The binder covers a mostly helical surface of SmtB, a bacterial transcriptional repressor. Leucines, a methionine and alanines make up much of this patch, with polar residues among them. The binder, a 74-residue miniprotein, meets it with two helices and an N-terminal loop.

Target sequence: MNINIDVESSSLAMAALASPVRLQILLWLLDPRAHFPRQRDGDLVDDGVCVGFITEKVGLSQPTVSSHMKKMSEAGLVTGKRIGNWMFYKPDRTRLEDLGLKLTCASQTDPEASNAGQLATETVS

Starting binder: QSAAANISPEQAEEFAGTMAEHRELMLNTPALRGLYEGARPFLIAAMRANPELRARLEEKLKEYPGFRRDVLDQ

Structure prediction before any mutation:
């Protein structure tokens, strides 16, 4: 495991999740058929939700929504895919679970993660 | 060195508020439960790295007793 990559990845995830708007978008993307209409291009689940539908639902400008999606994508919370002239986004469920584990590991007081394996108390003390 | 030491107090406070506001949704969404559960030790470590953050979180989390207990009552 590359320590510098884990620290940067956890910092990006924290910055991305420090926004009620971004968490709300993520929650919608985790159940997209409940929140978005059928798309002409791309399947809501298999390909993701087009940025146009996300923009319409959020009610912000498309450049602002695209910036939010880019931040979430850089943090690994979603993956983006271009179909035609539009970006489509879906959540990365495996990555979200991995980020939860990395947040736990990143909370350790020692720079190296060897102490993080103790079962009794994971952190603080 | 850790990500908890590198987060600004403002980002940590916004993160904590976002987690607290959506606590039940995150706990009941399998893909997000791990992020919620990781938030507790992460914020405790962040408070250790920046003692001023604890006072901010105590004020911010007054309205969220479940999350407050998860993070501050240790």
């Amino acid at each position: 495991m590359n320590i510098n990559i884990d620290v940067e990845s956890s910092s990006l995830a924290m910055a991305a999740l420090a926004s009620p708007v971004r968490l709300q978008i993520l929650l919608w993307l985790l159940d997209p058929r409940a929140h978005f209409p059928r798309q002409r291009d791309g399947d809501l689940v298999d390909d993701g939700v087009c940025v146009g539908f996300i923009t319409e639902k959020v009610g912000l400008s498309q450049p602002t929504v695209s910036s939010h999606m880019k931040k979430m994508s850089e943090a690994g919370l979603v993956t983006g895919k271009r179909i035609g002239n539009w970006m489509f986004y879906k959540p990365d469920r495996t990555r979200l679970e991995d980020l939860g584990l990395k947040l736990t590991c990143a909370s350790q007081t020692d720079p190296e993660a060897s102490n993080a394996g103790q079962l009794a108390t994971e952190t603080v003390s | 060195q850790s990500a908890a030491a590198n987060i600004s107090p403002e980002q940590a406070e916004e993160f904590a508020g976002t987690m607290a506001e959506h606590r039940e949704l995150m706990l009941n969404t399998p893909a997000l439960r791990g992020l919620y559960e990781g938030a507790r030790p992460f914020l405790i470590a962040a408070m250790r790295a920046n003692p001023e953050l604890r006072a901010r979180l105590e004020e911010k989390l007054k309205e969220y007793p479940g999350f407050r207990r998860d993070v501050l009552d240790q």

All structures and changes in binding described here are computed, and none is measured. Mutations are always in the binder, and each variant is compared with the baseline, the best design so far.

## Variant 1

In p.Phe42Asn/p.Arg48Glu, the original phenylalanine rests on target Met14 and Leu103, while the arginine grazes target Thr109. With these mutations, the binder is predicted to bind worse. No reliable placement emerges, possibly because a small amide cannot replace a ring against hydrophobic side chains.

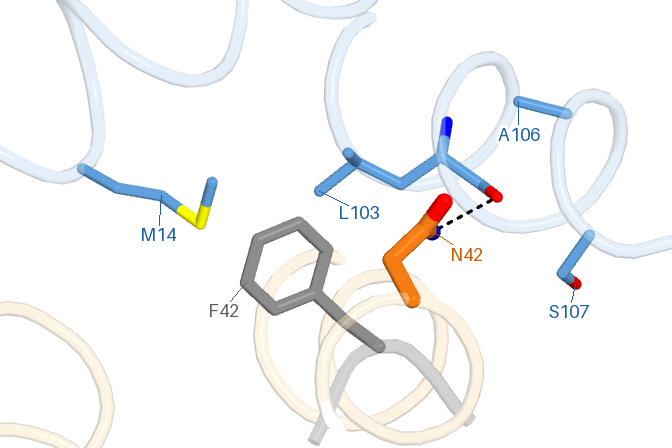
p.Phe42Asn near target Met14, Leu103, Ala106 and Ser107, with the old side chain gray, the new one orange and target residues blue. Dashes in these pictures mark polar contacts in a single prediction; the description keeps to bonds found in a majority of the models.

## Variant 2

p.Phe15Met/p.Phe42Glu replaces two rings that share target Met14, with binder Phe15 also reaching target Leu17 and Ala18. The variant is expected to underperform the baseline. Its position is again uncertain. Burying a carboxylate is probably costly, though either mutation could be responsible.

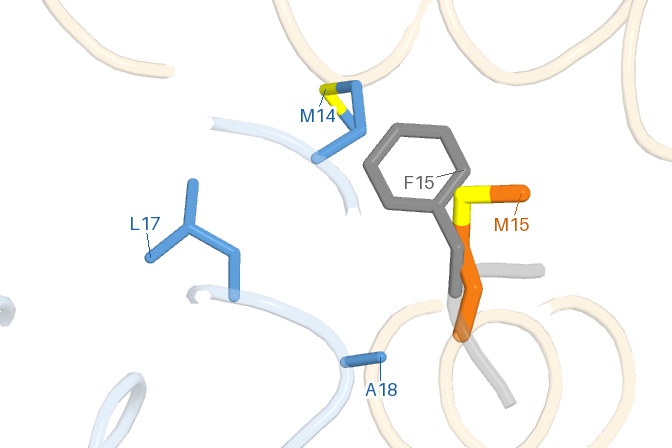
p.Phe15Met beside target Met14, Leu17 and Ala18.

## Variant 3

p.Leu25Glu/p.Pro30Ser alters residues that only brush target Leu27 and Glu97, respectively. On this prediction, binding strengthens, and the variant becomes the baseline. Binder Glu25 settles against target Leu27, Ser30 stays peripheral, and binder His22 gains target Gln24. Glutamate may offer its methylenes to the leucine while keeping its charge in water.

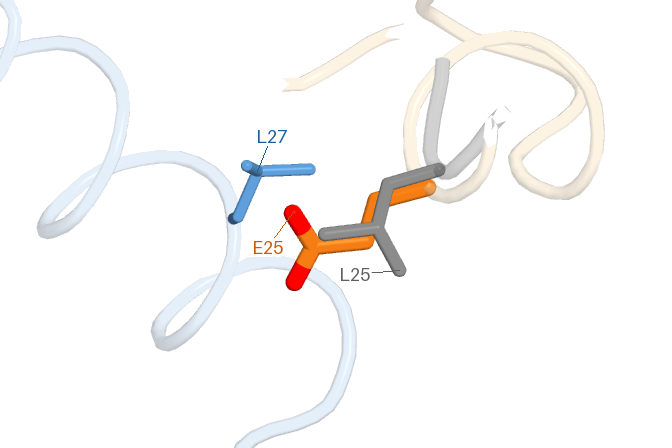
p.Leu25Glu beside target Leu27.

## Variant 4

Next is p.Gly38Tyr/p.Pro41Leu, where the glycine skims target Leu103 and Thr104 and the proline meets target Ser107. Predicted binding worsens sharply. The model finds no dependable arrangement, perhaps because the second helix lies too close to the target for the added bulk.

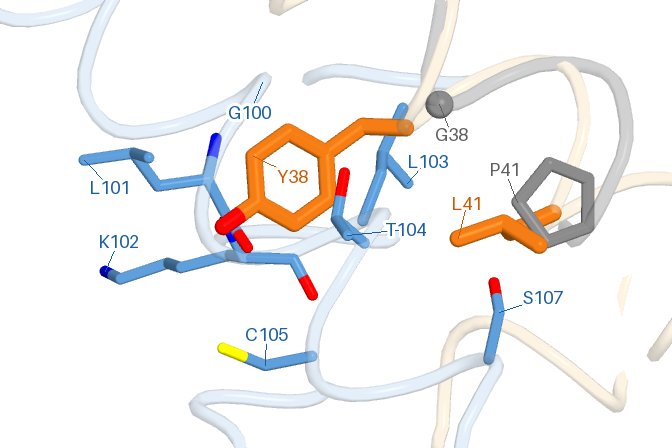
p.Gly38Tyr/p.Pro41Leu overlaid on the earlier pose, near target Leu103, Thr104 and Ser107.

## Variant 5

p.Gln11Arg/p.Thr18Asn replaces a glutamine lightly touching target Ala15 and Ala18 and a threonine against target Leu23. For predicted binding, the pair is about neutral, so the baseline stays. Binder Arg11 leans on target Ala15, and Asn18 hydrogen-bonds to the target backbone at Leu17, Ala18 and Ser19. These bonds may only repay the cost of displacing water, and binder His22 also loses target Gln24.

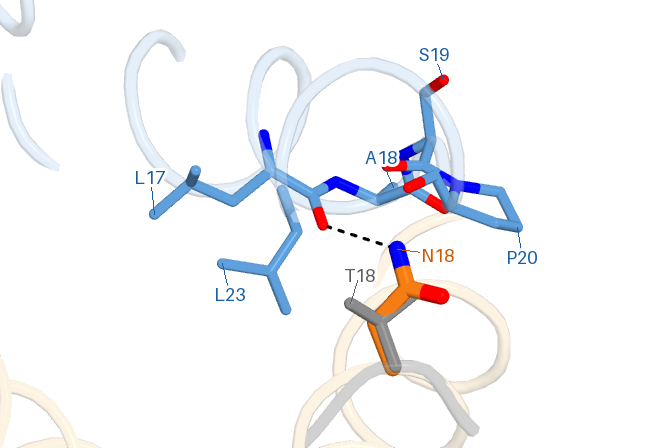
p.Thr18Asn with target Leu17, Ala18, Ser19, Pro20 and Leu23.

## Variant 6

p.Ala31Met/p.Gly38Asp enlarges an alanine against target Arg93 and the glycine near target Leu103. If both are made, the binder is expected to bind worse. Binder Met31 adds target Leu30 and Leu96, but Asp38 puts a charge against target Met14 and Leu103, a likely penalty. The pose moves, and binder Leu32 loses target Leu96.

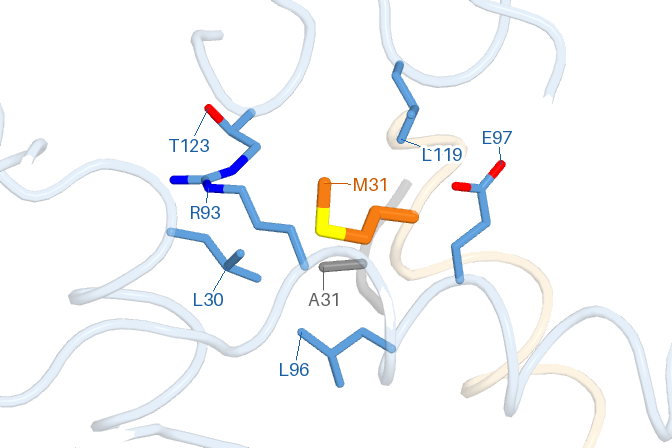
p.Ala31Met near target Leu30, Arg93, Leu96 and Glu97, with the old binder overlaid on the new pose.

## Variant 7

In p.Glu21Pro/p.Ala31Gly/p.Leu35Lys, the glutamate grazes target Pro20, the alanine meets target Arg93, and the leucine lies against target Leu17, Leu99 and Gly100. The variant fares far worse than the baseline in prediction. No trustworthy complex results. Proline and glycine may weaken the helices, while lysine brings charge into a hydrophobic site.

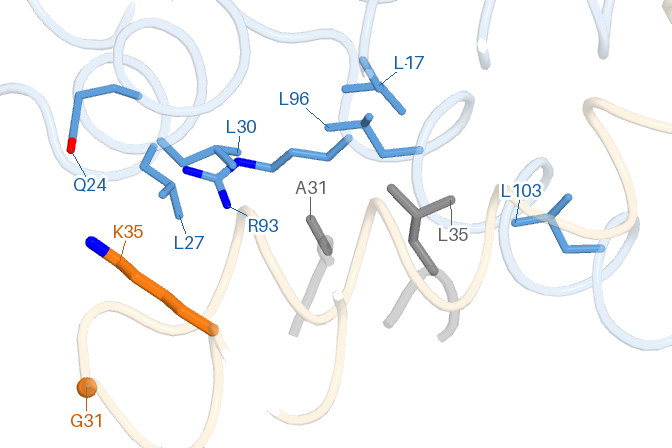
p.Leu35Lys and p.Ala31Gly overlaid on the earlier pose, near target Leu17, Leu30, Arg93, Leu96 and Leu103.

## Variant 8

p.Ala31Tyr/p.Pro41Asn changes the residues facing target Arg93 and Ser107. The prediction is weaker binding. Binder Tyr31 hydrogen-bonds to target Arg93 and reaches Leu30 and Glu97, while binder Asn41 keeps target Ser107. These contacts do not explain the decline.

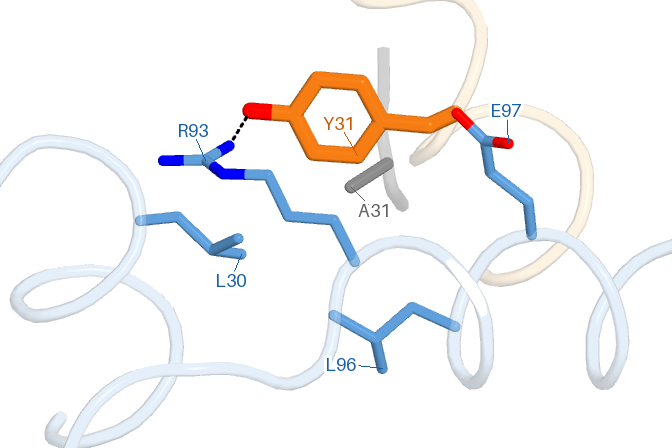
p.Ala31Tyr with target Leu30, Arg93, Leu96 and Glu97.

## Variant 9

Now comes p.Glu21Leu/p.Pro41Ala, at the glutamate skimming target Pro20 and the proline against target Ser107. Predicted binding improves greatly, making this the baseline. Binder Leu21 sits on target Pro20, whose backbone gains a hydrogen bond from binder His22. Binder Ala41 hardly reaches target Ser107, but Phe42 adds target Ala106. Leucine plausibly suits the nonpolar proline ring, and alanine may regularize the helix; their shares are unresolved.

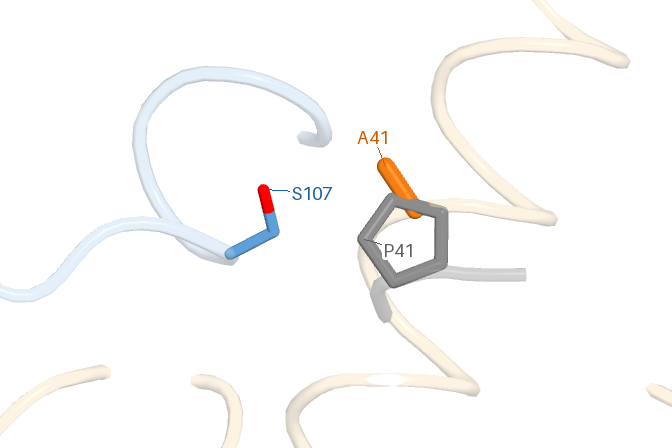
p.Pro41Ala beside target Ser107.

## Variant 10

p.Thr18Ile/p.Ala39Met/p.Phe42Pro replaces a threonine now hydrogen-bonded to the backbone of target Ser19, an alanine just reaching target Leu103, and the ring on target Met14, Leu103 and Ala106. The combination is predicted to harm binding. Binder Ile18 cannot make the threonine's bond, and Pro42 has no lasting contact. Binder Met39 reaches target Met14 and Leu103, apparently without compensating.

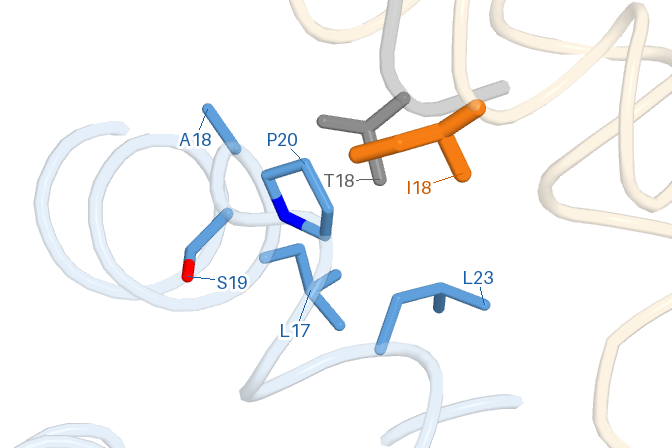
p.Thr18Ile with target Leu17, Ala18, Ser19, Pro20 and Leu23.

## Variant 11

In p.Ala4Met/p.Leu35His, the alanine brushes target Ala106 and the leucine nestles against target Leu17 and Leu99. With both changed, the binder is expected to bind much worse. Binder Met4 reaches target Ser11, Met14 and Ala15, and His35 hydrogen-bonds to the backbone of target Leu96 and Gly100. However, the binder shifts, and its Leu21 leaves target Pro20. A polar ring may fit poorly among leucines despite its extra contacts.

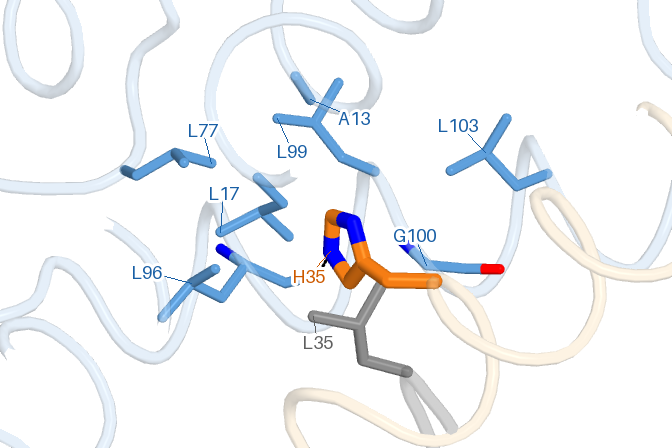
p.Leu35His among target Leu17, Leu96, Leu99, Gly100 and Leu103.

## Variant 12

p.Ala3Leu/p.Glu14Lys/p.Glu25Asp changes an alanine on target Val7, a glutamate grazing target Ala18 and a glutamate on target Leu27. The variant is predicted to outperform the baseline and replaces it. Binder Leu3 loosely touches target Val7, Ser10, Ser11, Met14 and Ala106, while Lys14 and Asp25 keep their predecessors' contacts. The contacts offer no clear reason for the gain.

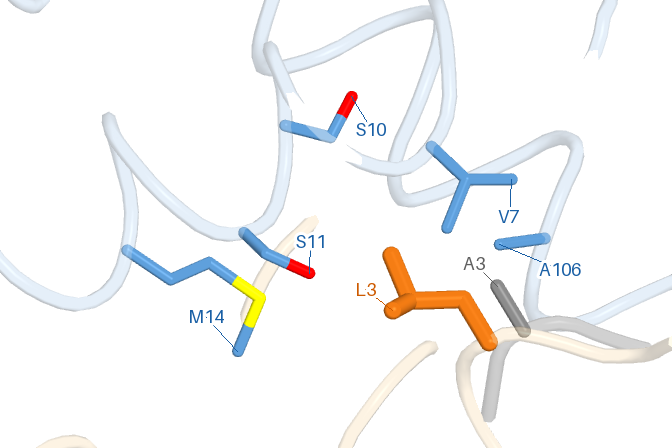
p.Ala3Leu near target Val7, Ser10, Ser11, Met14 and Ala106.

## Variant 13

p.Ala41His/p.Phe42Asn replaces the alanine near target Ser107 and the ring on target Met14, Leu103 and Ala106. On this prediction, binding becomes much weaker. Binder His41 remains marginal, and Asn42 trades the ring's packing for a hydrogen bond to the backbone of target Leu103. Binder Ile7 also loses target Met14, suggesting a loosened hydrophobic cluster.

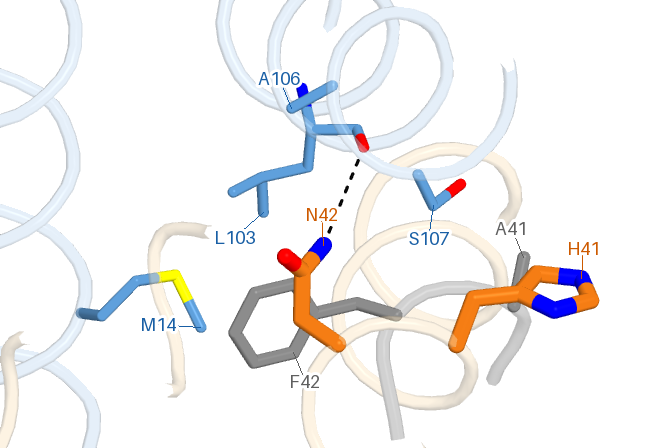
p.Phe42Asn and p.Ala41His near target Met14, Leu103, Ala106 and Ser107.

## Variant 14

Next is p.Ala31Ser/p.Leu35Ser, where the alanine skims target Leu30, Arg93 and Leu96 and the leucine contacts target Leu17 and Leu99. Predicted binding drops steeply. Binder Ser31 hydrogen-bonds to target Arg93, and Ser35 to the backbone of target Leu96. Binder residues 35 and 15 both lose target Leu17, so the new bonds probably cannot repay the lost hydrophobic burial.

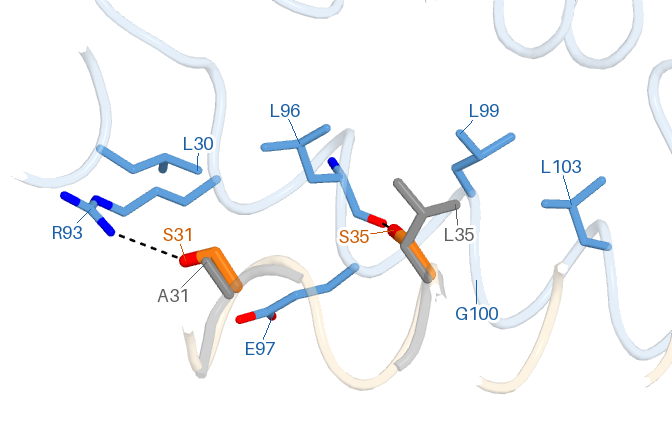
p.Leu35Ser and p.Ala31Ser near target Leu30, Arg93, Leu96, Leu99 and Leu103.

## Variant 15

p.Leu32Gly/p.Ala41Ser/p.Phe42Leu replaces a leucine against target Leu27, Leu30 and Leu96, the alanine near target Ser107, and the ring spanning target Met14, Leu103 and Ala106. For predicted binding, this is very damaging. Binder Ser41 meets target Thr104, but Gly32 only grazes target Leu30 and Leu42 keeps only target Met14. Two hydrophobic sites are probably left underfilled.

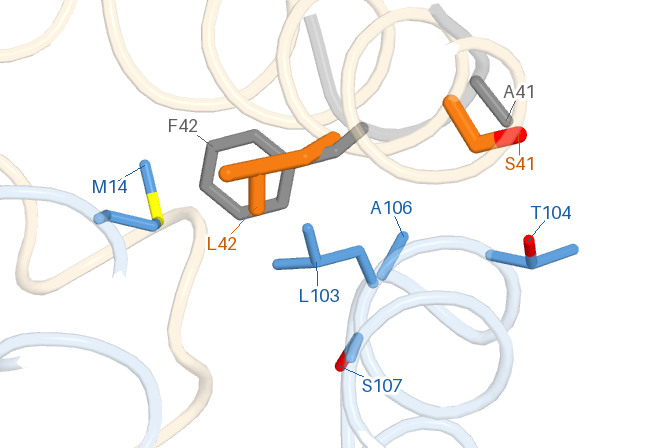
p.Phe42Leu and p.Ala41Ser near target Met14, Leu103, Thr104, Ala106 and Ser107.

## Variant 16

p.Phe15Leu/p.Ala31Phe/p.Phe42Met removes both rings from target Met14 and enlarges the alanine beside target Arg93. With these changes, the binder is expected to bind far worse. The pose shifts, leaving binder Leu15 on target Ala18 alone and Met42 on target Met14 alone. Binder Phe31 contacts target Leu30, Arg93, Leu96 and Glu97, but seemingly cannot offset the losses.

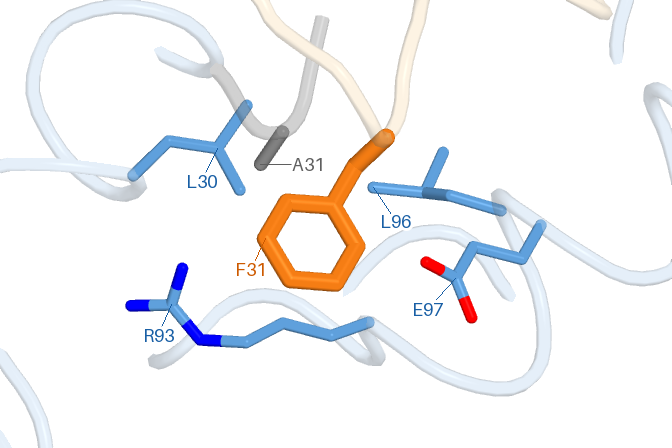
p.Ala31Phe with target Leu30, Arg93, Leu96 and Glu97.

## Variant 17

In p.Thr18Tyr/p.Asp25Met, the threonine touches target Ala18 and Leu23 and bonds to the Ser19 backbone, while the aspartate rests on target Leu27. The variant falls far below the baseline in prediction. Binder Met25 keeps target Leu27, and Tyr18 bonds to the backbone of target Ala18. The binder moves, its Leu21 and His22 both losing target Pro20, perhaps because tyrosine is too large here.

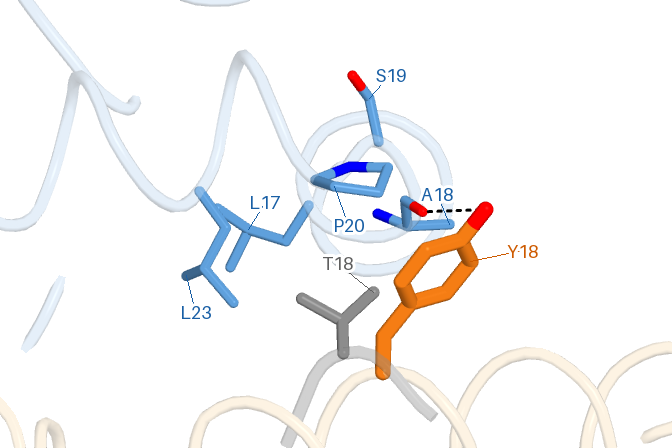
p.Thr18Tyr with target Leu17, Ala18, Ser19, Pro20 and Leu23.

## The resulting design

The best design is variant 12, which accumulates p.Ala3Leu/p.Glu14Lys/p.Glu21Leu/p.Leu25Asp/p.Pro30Ser/p.Pro41Ala. It is predicted to bind far better than the start, with a confidently modelled interface.

Final binder: QSLAANISPEQAEKFAGTMALHREDMLNTSALRGLYEGARAFLIAAMRANPELRARLEEKLKEYPGFRRDVLDQ

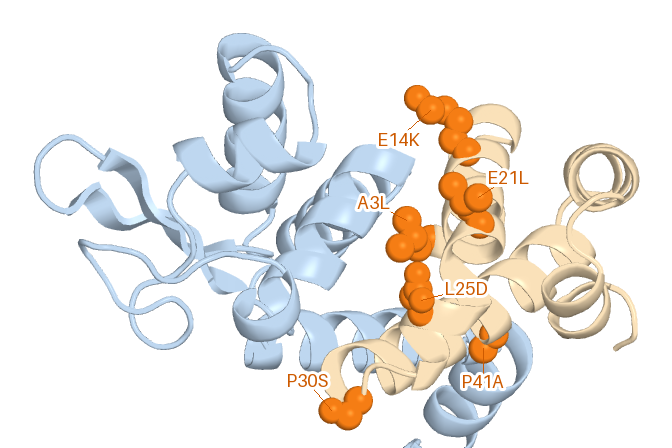
The final complex, with the target pale blue, the binder pale orange and side chains that differ from the start as orange spheres.

Because mutations always come in groups, the preferences at individual positions are inferences. The predictions favor a hydrophobic core, with binder Phe15 and Phe42 around target Met14, joined by binder Ile7. Binder Leu35 covers target Leu17 and Leu99, and binder Leu32 covers target Leu27, Leu30 and Leu96. At positions 15 and 42, aromatic rings appear preferable even to other nonpolar side chains.

Along the first helix, the predictions favor a compact hydrogen-bonding residue at 18 (threonine, with asparagine seemingly tolerated), leucine at 21 against target Pro20, and His22 bonding to that proline's backbone. An acidic residue suits position 25, beside target Leu27. On the second helix, they favor keeping Ala31, Gly38 and Ala41 small. They disfavor bulk at position 18, charged or polar residues in the core, and trading hydrophobic packing for extra hydrogen bonds.